Designing a nanobody against a DUF2282 domain-containing protein from Legionellales

Target sequence: MNKFTAVFAVLTLTVSASVSANPCMSIAQACMKEGYYKGGNTVGKGLIEDCVMPVVSKSKTLPNTAFSDSDLANCGAVLKNKMP

Starting nanobody sequence: QVQLVESGGGSVQAGGSLRLSCAASGQISSFLEFGWFRQAPGKEREGVAALIISVGRAYYADSVKGRFTVSLDNAKNTVYLQMNSLKPEDTALYYCAAWRLGDDIYTRDTDFDYWGQGTQVTVSA

Backbone model:
Amino acid sequence: MNKFTAVFAVLTLTVSASVSANPCMSIAQACMKEGYYKGGNTVGKGLIEDCVMPVVSKSKTLPNTAFSDSDLANCGAVLKNKMP
Amino acid sequence: QVQLVESGGGSVQAGGSLRLSCAASGQISSFLEFGWFRQAPGKEREGVAALIISVGRAYYADSVKGRFTVSLDNAKNTVYLQMNSLKPEDTALYYCAAWRLGDDIYTRDTDFDYWGQGTQVTVSA
Repeated sequence: MNKFTAVFAVLTLTVSASVSANPCMSIAQACMKEGYYKGGNTVGKGLIEDCVMPVVSKSKTLPNTAFSDSDLANCGAVLKNKMP
Repeated sequence: QVQLVESGGGSVQAGGSLRLSCAASGQISSFLEFGWFRQAPGKEREGVAALIISVGRAYYADSVKGRFTVSLDNAKNTVYLQMNSLKPEDTALYYCAAWRLGDDIYTRDTDFDYWGQGTQVTVSA
């Protein structure tokens, strides 16, 4: 009887991550759906200071959204680089 | 390259009305927001009204709510600010501003891609 030797080839599948154009844009657009806008800071509806920044710092959540921790961290890094 | 040109400013007595226009050159289909701002002498520039294109909603500062109305004429690429029941405290230089989806995230709520040169509104008692 011939012995069959099974050789298992391990296929390493490298998945290239899709590069998002700007990780803050989807957060900003979700904020705008909730009534936040540029120039709204005087009524507590500032797009950046009253929504995007709190969402990134996890002090605010938005309905019907699912942002990963990496999405929030990537946007947070962009904001820190634009701020002294 | 988008240019914004305000017009329609002037002098009126309290209780009067003015309509400001903000004509945009170039395509405005990718804009996210048009905003109206004002700056009185010795004061910070403040947001007055905004039109959020993506959700089709207008927002107003508390001091002008019920008196001012923002609207858009897509065919003319023009945003309007109708100002009714004007008060002396509405006296200011009025600016329109716009921003569109792009690579940059603006870190301040007063940072816009495009600003007009401003139009003066003066309301006398």

The site combines helical target residues, including M25, M32, K33, L47, I48, E49 and K82, with loop residues such as N22, Y37, K38, G39 and M83. The nanobody meets it mainly through CDR2 and CDR3. Numbering runs sequentially along each chain, without an antibody scheme, and residues are the nanobody's unless marked as the target's.

Every structure and binding effect described here is computed rather than measured. Each variant is built on, and compared with, the best design so far, called the parent sequence.

1. The first variant combines E33F in CDR1 with L101D and I105L in CDR3. E33 hydrogen-bonds to the target's K38 backbone, L101 rests on target M25, and I105 lies against target N22, C24, M25 and I48. Predicted binding moves downward. The variant cannot be placed reliably, so no single mutation can be blamed.

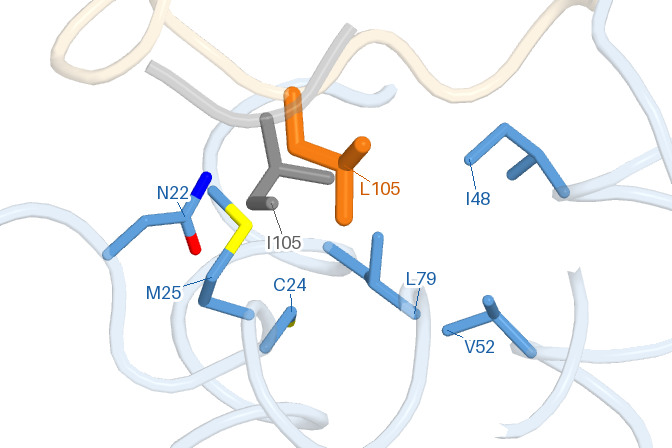
I105L beside target N22, C24, M25 and I48, with the old side chain gray, the new one orange and target residues blue. Only one of the repeated predictions is pictured each time, with dashes for its possible hydrogen bonds; the description keeps to bonds found in a majority of the models.

2. D109T changes a CDR3 residue that hydrogen-bonds to the target backbone at G39, L47, I48 and E49, while sitting near E49's like charge. The modelled interface becomes neither stronger nor weaker. T109 only grazes target K38 and E49. Relief from charge repulsion may offset the lost bonds.

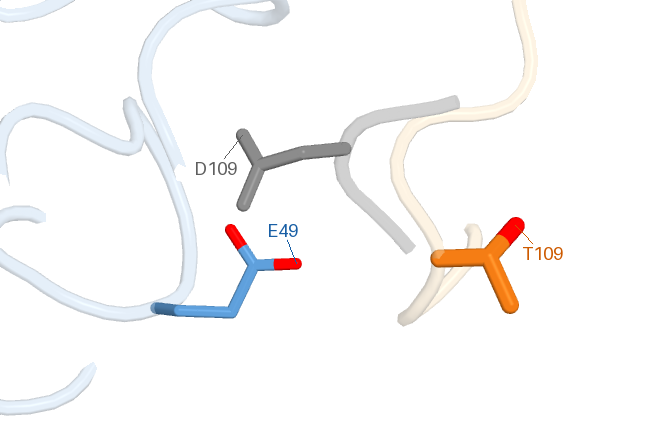
D109T near target E49, with the old binder overlaid on the new pose.

3. Y59W in CDR2 comes with D103Q in CDR3. Y59 lies against target G35 and Y37, while D103 brushes target N22. The predicted result is a loss relative to the parent sequence. W59 hydrogen-bonds to target Y37 but leaves G35, and Q103 skims target S18. D104's salt bridge to target K82 also disappears, which may outweigh the new bond.

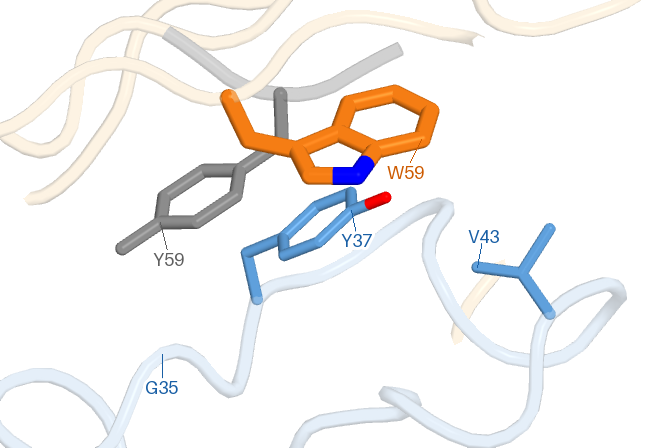
Y59W with target G35, Y37 and V43.

4. D104S, I105V and Y106M alter the salt bridge to target K82, the contact around target C24 and I48, and a tyrosine that hardly reaches target K38 and I48. In the model, binding appears essentially unaffected. The salt bridge goes and V105 moves to target K82, while M106 covers target C24, M25, A28 and I48. Methionine seems to inherit the hydrophobic role of I105.

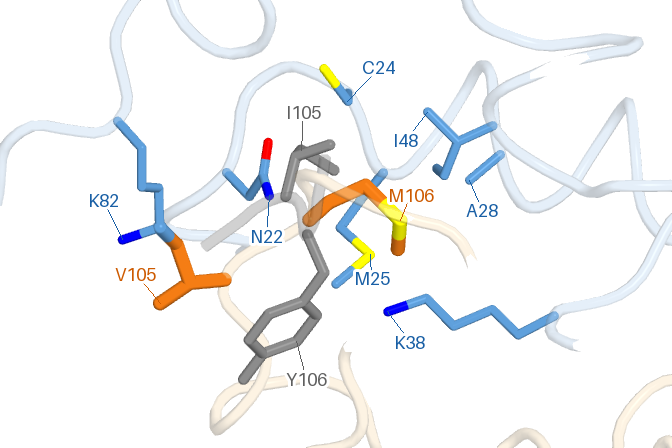
Y106M and I105V near target C24, M25, I48 and K82, with the old binder overlaid on the new pose.

5. F112Y adds a hydroxyl to a CDR3 ring that leans on target K38. Predicted binding goes down. No dependable pose emerges, so contacts cannot explain the loss, though the hydroxyl may lack room or a partner.

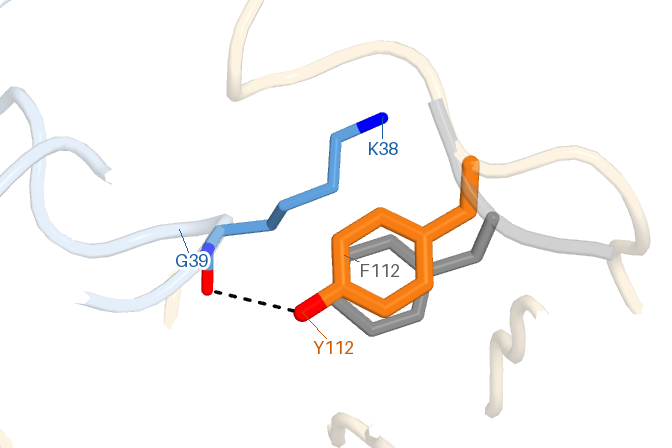
F112Y beside target K38 and G39.

6. D111H replaces a CDR3 residue whose backbone hydrogen-bonds to target K38. The interface is expected to stay about as strong. H111 keeps that bond, plausibly because a main-chain interaction depends little on the side chain, although R108 loses its own bond to the same lysine.

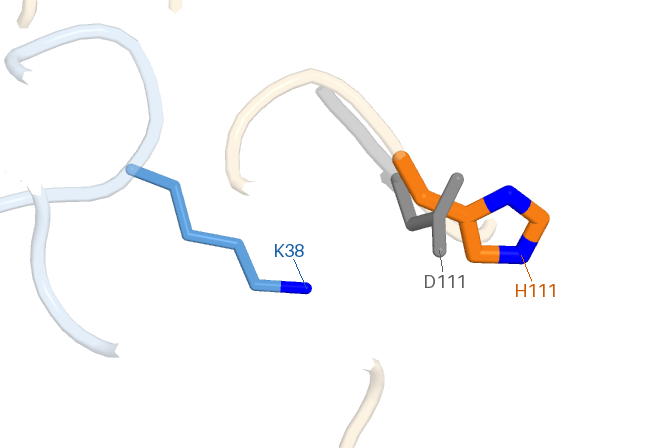
D111H beside target K38.

7. T107P and F112L change CDR3 residues that rest on target K82 and M83 and on target K38, respectively. The computed result is a gain in binding, and this variant becomes the parent sequence. Both new residues keep those partners, while W99 adds contact with target M25 and Y106 with target K82. Proline may steady the loop, but the two mutations' effects are not separated.

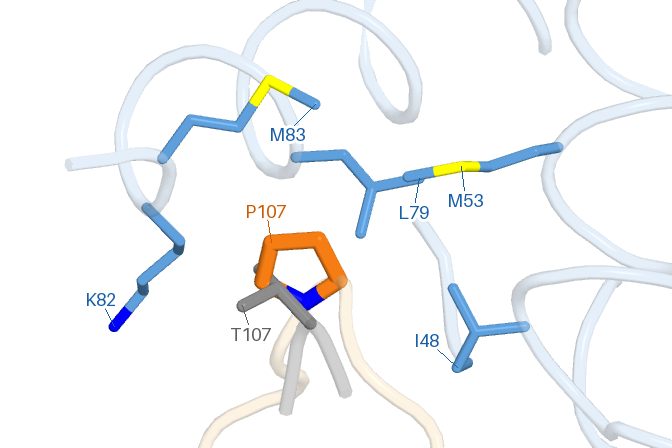
T107P among target I48, L79, K82 and M83.

8. E33D, L101S and P107G shrink side chains that touch target Y37 and K38, target M25, and target K82 and M83, respectively. Binding appears greatly impaired in the model, which finds no trustworthy arrangement. Shorter reach, lost hydrophobic surface and a looser loop could all contribute.

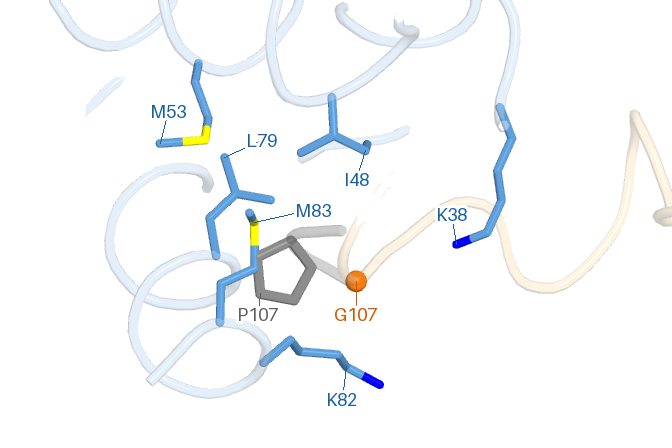
P107G near target I48, L79, K82 and M83.

9. I52V and V55Y in CDR2 accompany R100G in CDR3. I52 touches target M32 and Y37, V55 just reaches target K33, and R100 has no lasting partner. Predicted binding moves upward, and all three mutations are carried forward. V52 retains target M32, Y55 lies across target M32 and K33, and G100 makes no stable contact. An aromatic ring suits the long aliphatic parts of methionine and lysine, though its share of the gain is not isolated.

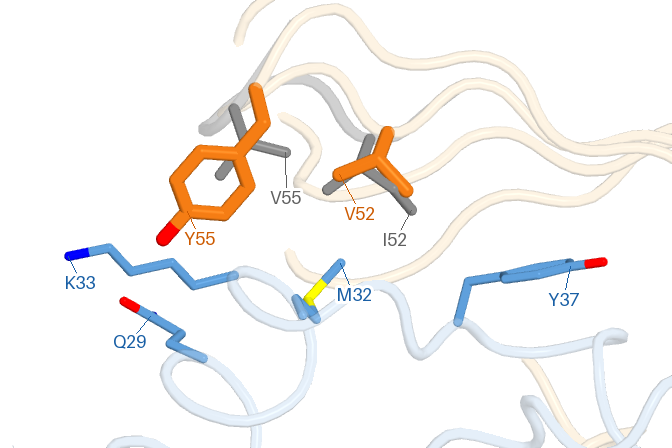
I52V and V55Y with target Q29, M32, K33 and Y37.

10. G102K puts a long, charged side chain at a CDR3 position that only brushes target M25. The interface is predicted to become stronger, making this the new parent sequence. K102 still merely brushes that methionine, and I105 loses its contact with it, so the contacts do not explain the gain.

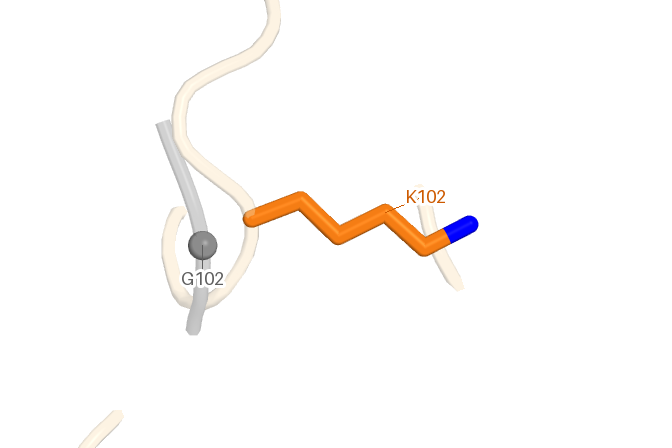
G102K, with no target residue close enough to be drawn.

11. A50L enlarges a CDR2 residue that sits against target Y37. The computed result is a large loss of binding. L50 still touches that tyrosine, but L32 in CDR1 loses target Q29. The space probably fits a methyl group, and leucine may push the surfaces out of alignment.

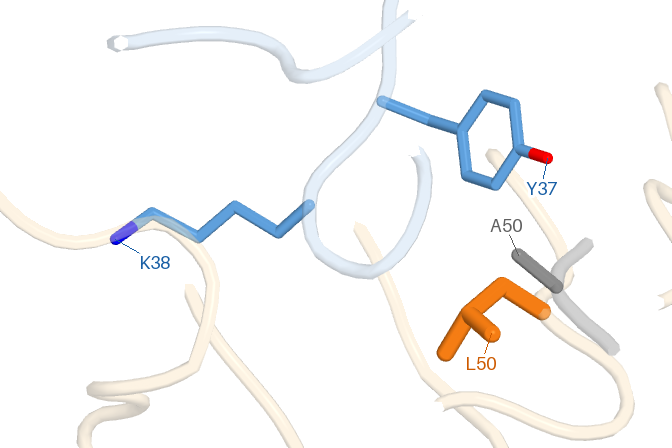
A50L beside target Y37 and K38.

12. Y59W is now tested alone, replacing the tyrosine that covers target G35 and Y37. In the model it appears to impair binding. W59 keeps both partners, so the contacts give no clear cause. Together with variant 3, this suggests that the larger ring fits less well.

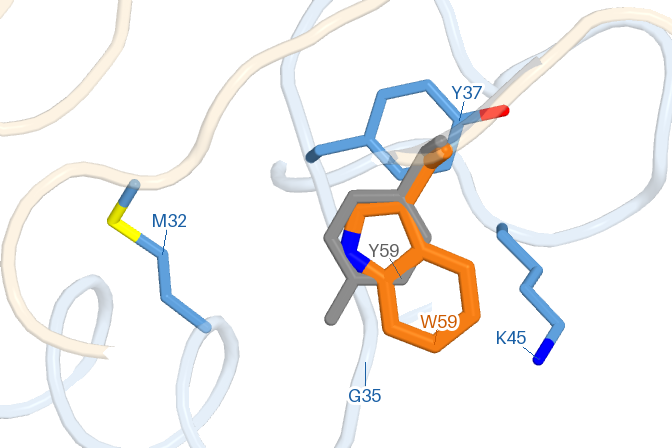
Y59W with target M32, G35, Y37 and K45.

13. D104K, Y106F and D109F replace the salt-bridge partner of target K82, a tyrosine grazing target K38, I48 and L79, and the aspartate bonded to the target's L47–E49 backbone. Predicted binding falls steeply. The pose shifts, K104 and F106 have no steady partners, and F109 lands on target N22. Charge reversal near target K82 and a ring unable to accept those hydrogen bonds are both plausible causes.

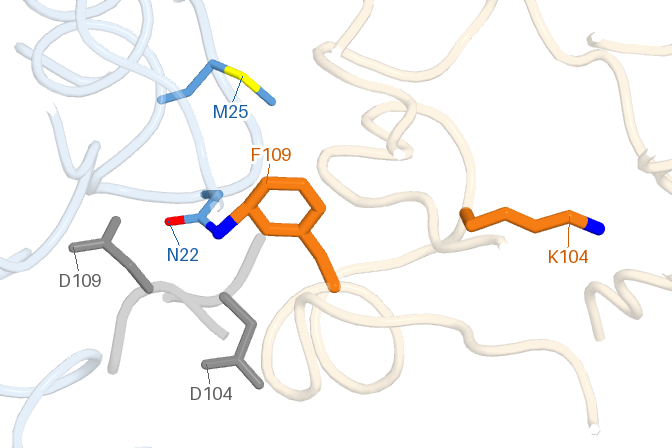
D109F and D104K with target N22 and M25, the old binder overlaid on the new pose.

14. V52F and Y106I change the valine touching target M32 and that same lightly engaged tyrosine. The modelled interface is about as strong as before. F52 spreads over target Q29, M32 and K33, and the I106 backbone hydrogen-bonds to target K38. However, Y55 and W99 lose target M32, so the new ring seems to take contact from its neighbours.

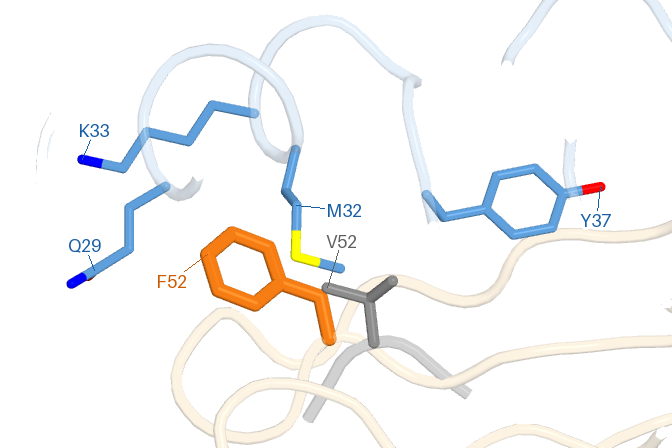
V52F with target Q29, M32, K33 and Y37.

15. P107G, this time alone, removes the ring resting on target K82 and M83. The prediction is a large loss relative to the parent sequence. G107 scarcely reaches target I48 and M83, and D104's salt bridge breaks. Threonine and proline both supply packing surface and restrict the backbone, whereas glycine probably leaves a gap and a slack loop.

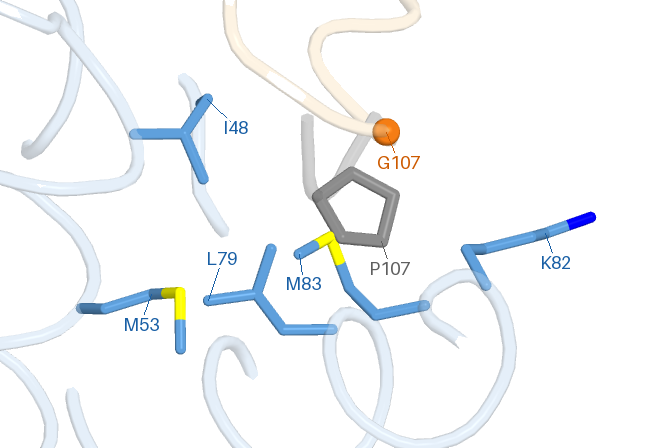
P107G among target I48, L79, K82 and M83.

16. V52W comes with W99E in CDR3. V52 touches target M32, and W99 spans target M25, M32, K38 and L47. Modelled binding appears to weaken. W52 covers target Q29, M32 and K33, which Y55 no longer contacts, while E99 forms a salt bridge with target K38 but loses the hydrophobic partners. Since a ring at 52 is tolerated in variant 14, losing W99 is the likelier cause, though this is not isolated.

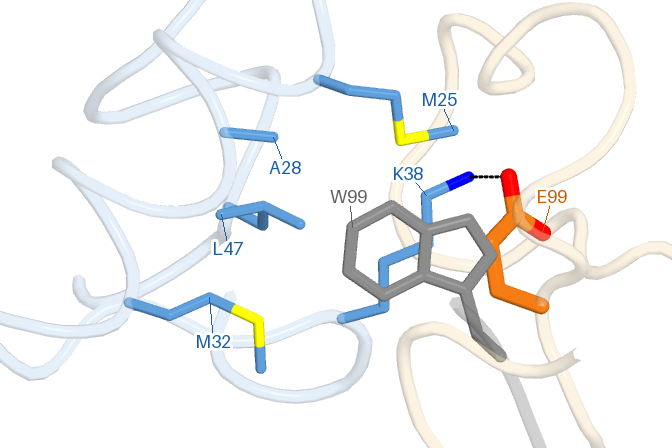
W99E near target M25, M32, K38 and L47.

17. D109L exchanges the aspartate bonded to the target's L47–E49 backbone for a hydrophobic residue of similar shape. Predicted binding drops sharply, and no reliable pose is found. Given the result with threonine, the position seems to tolerate a small polar group but not a larger nonpolar one, which would leave the target's backbone groups unsatisfied.

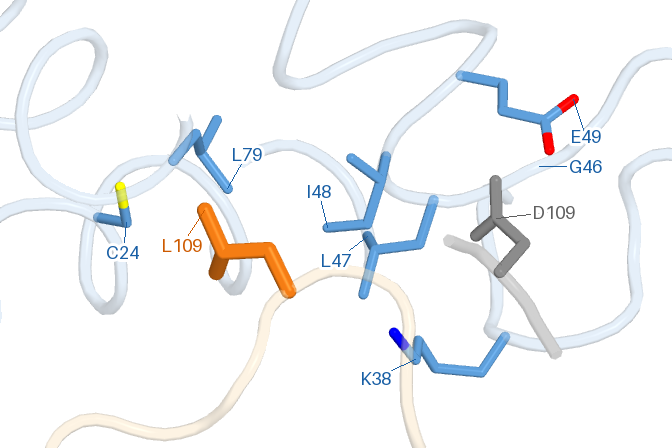
D109L near target G46, L47, I48 and E49, with the variant overlaid on the earlier design's pose.

The best design overall is variant 10, carrying I52V, V55Y, R100G, G102K, T107P and F112L. It is predicted to bind far better than the starting nanobody, with moderate confidence in the modelled interface.

Final nanobody sequence: QVQLVESGGGSVQAGGSLRLSCAASGQISSFLEFGWFRQAPGKEREGVAALVISYGRAYYADSVKGRFTVSLDNAKNTVYLQMNSLKPEDTALYYCAAWGLKDDIYPRDTDLDYWGQGTQVTVSA

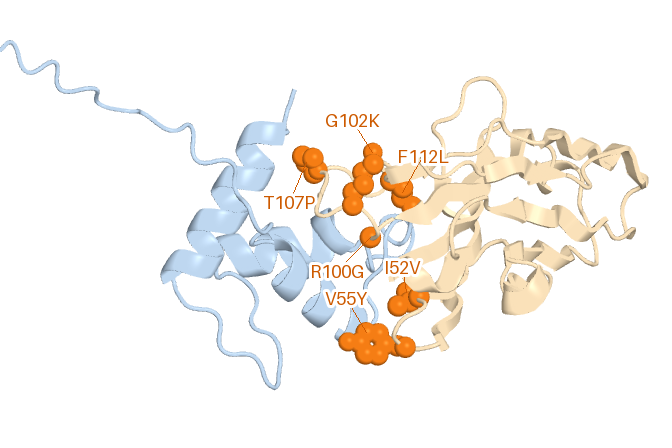
The final complex, with the target pale blue, the binder pale orange and side chains that differ from the start as orange spheres.

The predictions favor a binder that surrounds target K38 with E33, W99, L112 and the backbones of R108 and D111, while W99 and I105 cover the hydrophobic surface formed by target C24, M25, M32, L47 and I48. Against target Y37, they prefer a small residue at 50 and tyrosine at 59. Position 109 needs a small polar side chain, with aspartate able to bond to the target's L47–E49 backbone, and 107 needs a compact, constrained residue beside target K82 and M83. Tyrosine at 55 over target M32 and K33, proline at 107 and leucine at 112 are favored as members of combinations, and lysine at 102 is favored for reasons that remain unclear.

The predictions argue against leucine at 50, tryptophan at 59, glycine at 107, bulky hydrophobic residues at 109 and tyrosine at 112. With less certainty, they also argue against trading the broad contact of W99 for a salt bridge.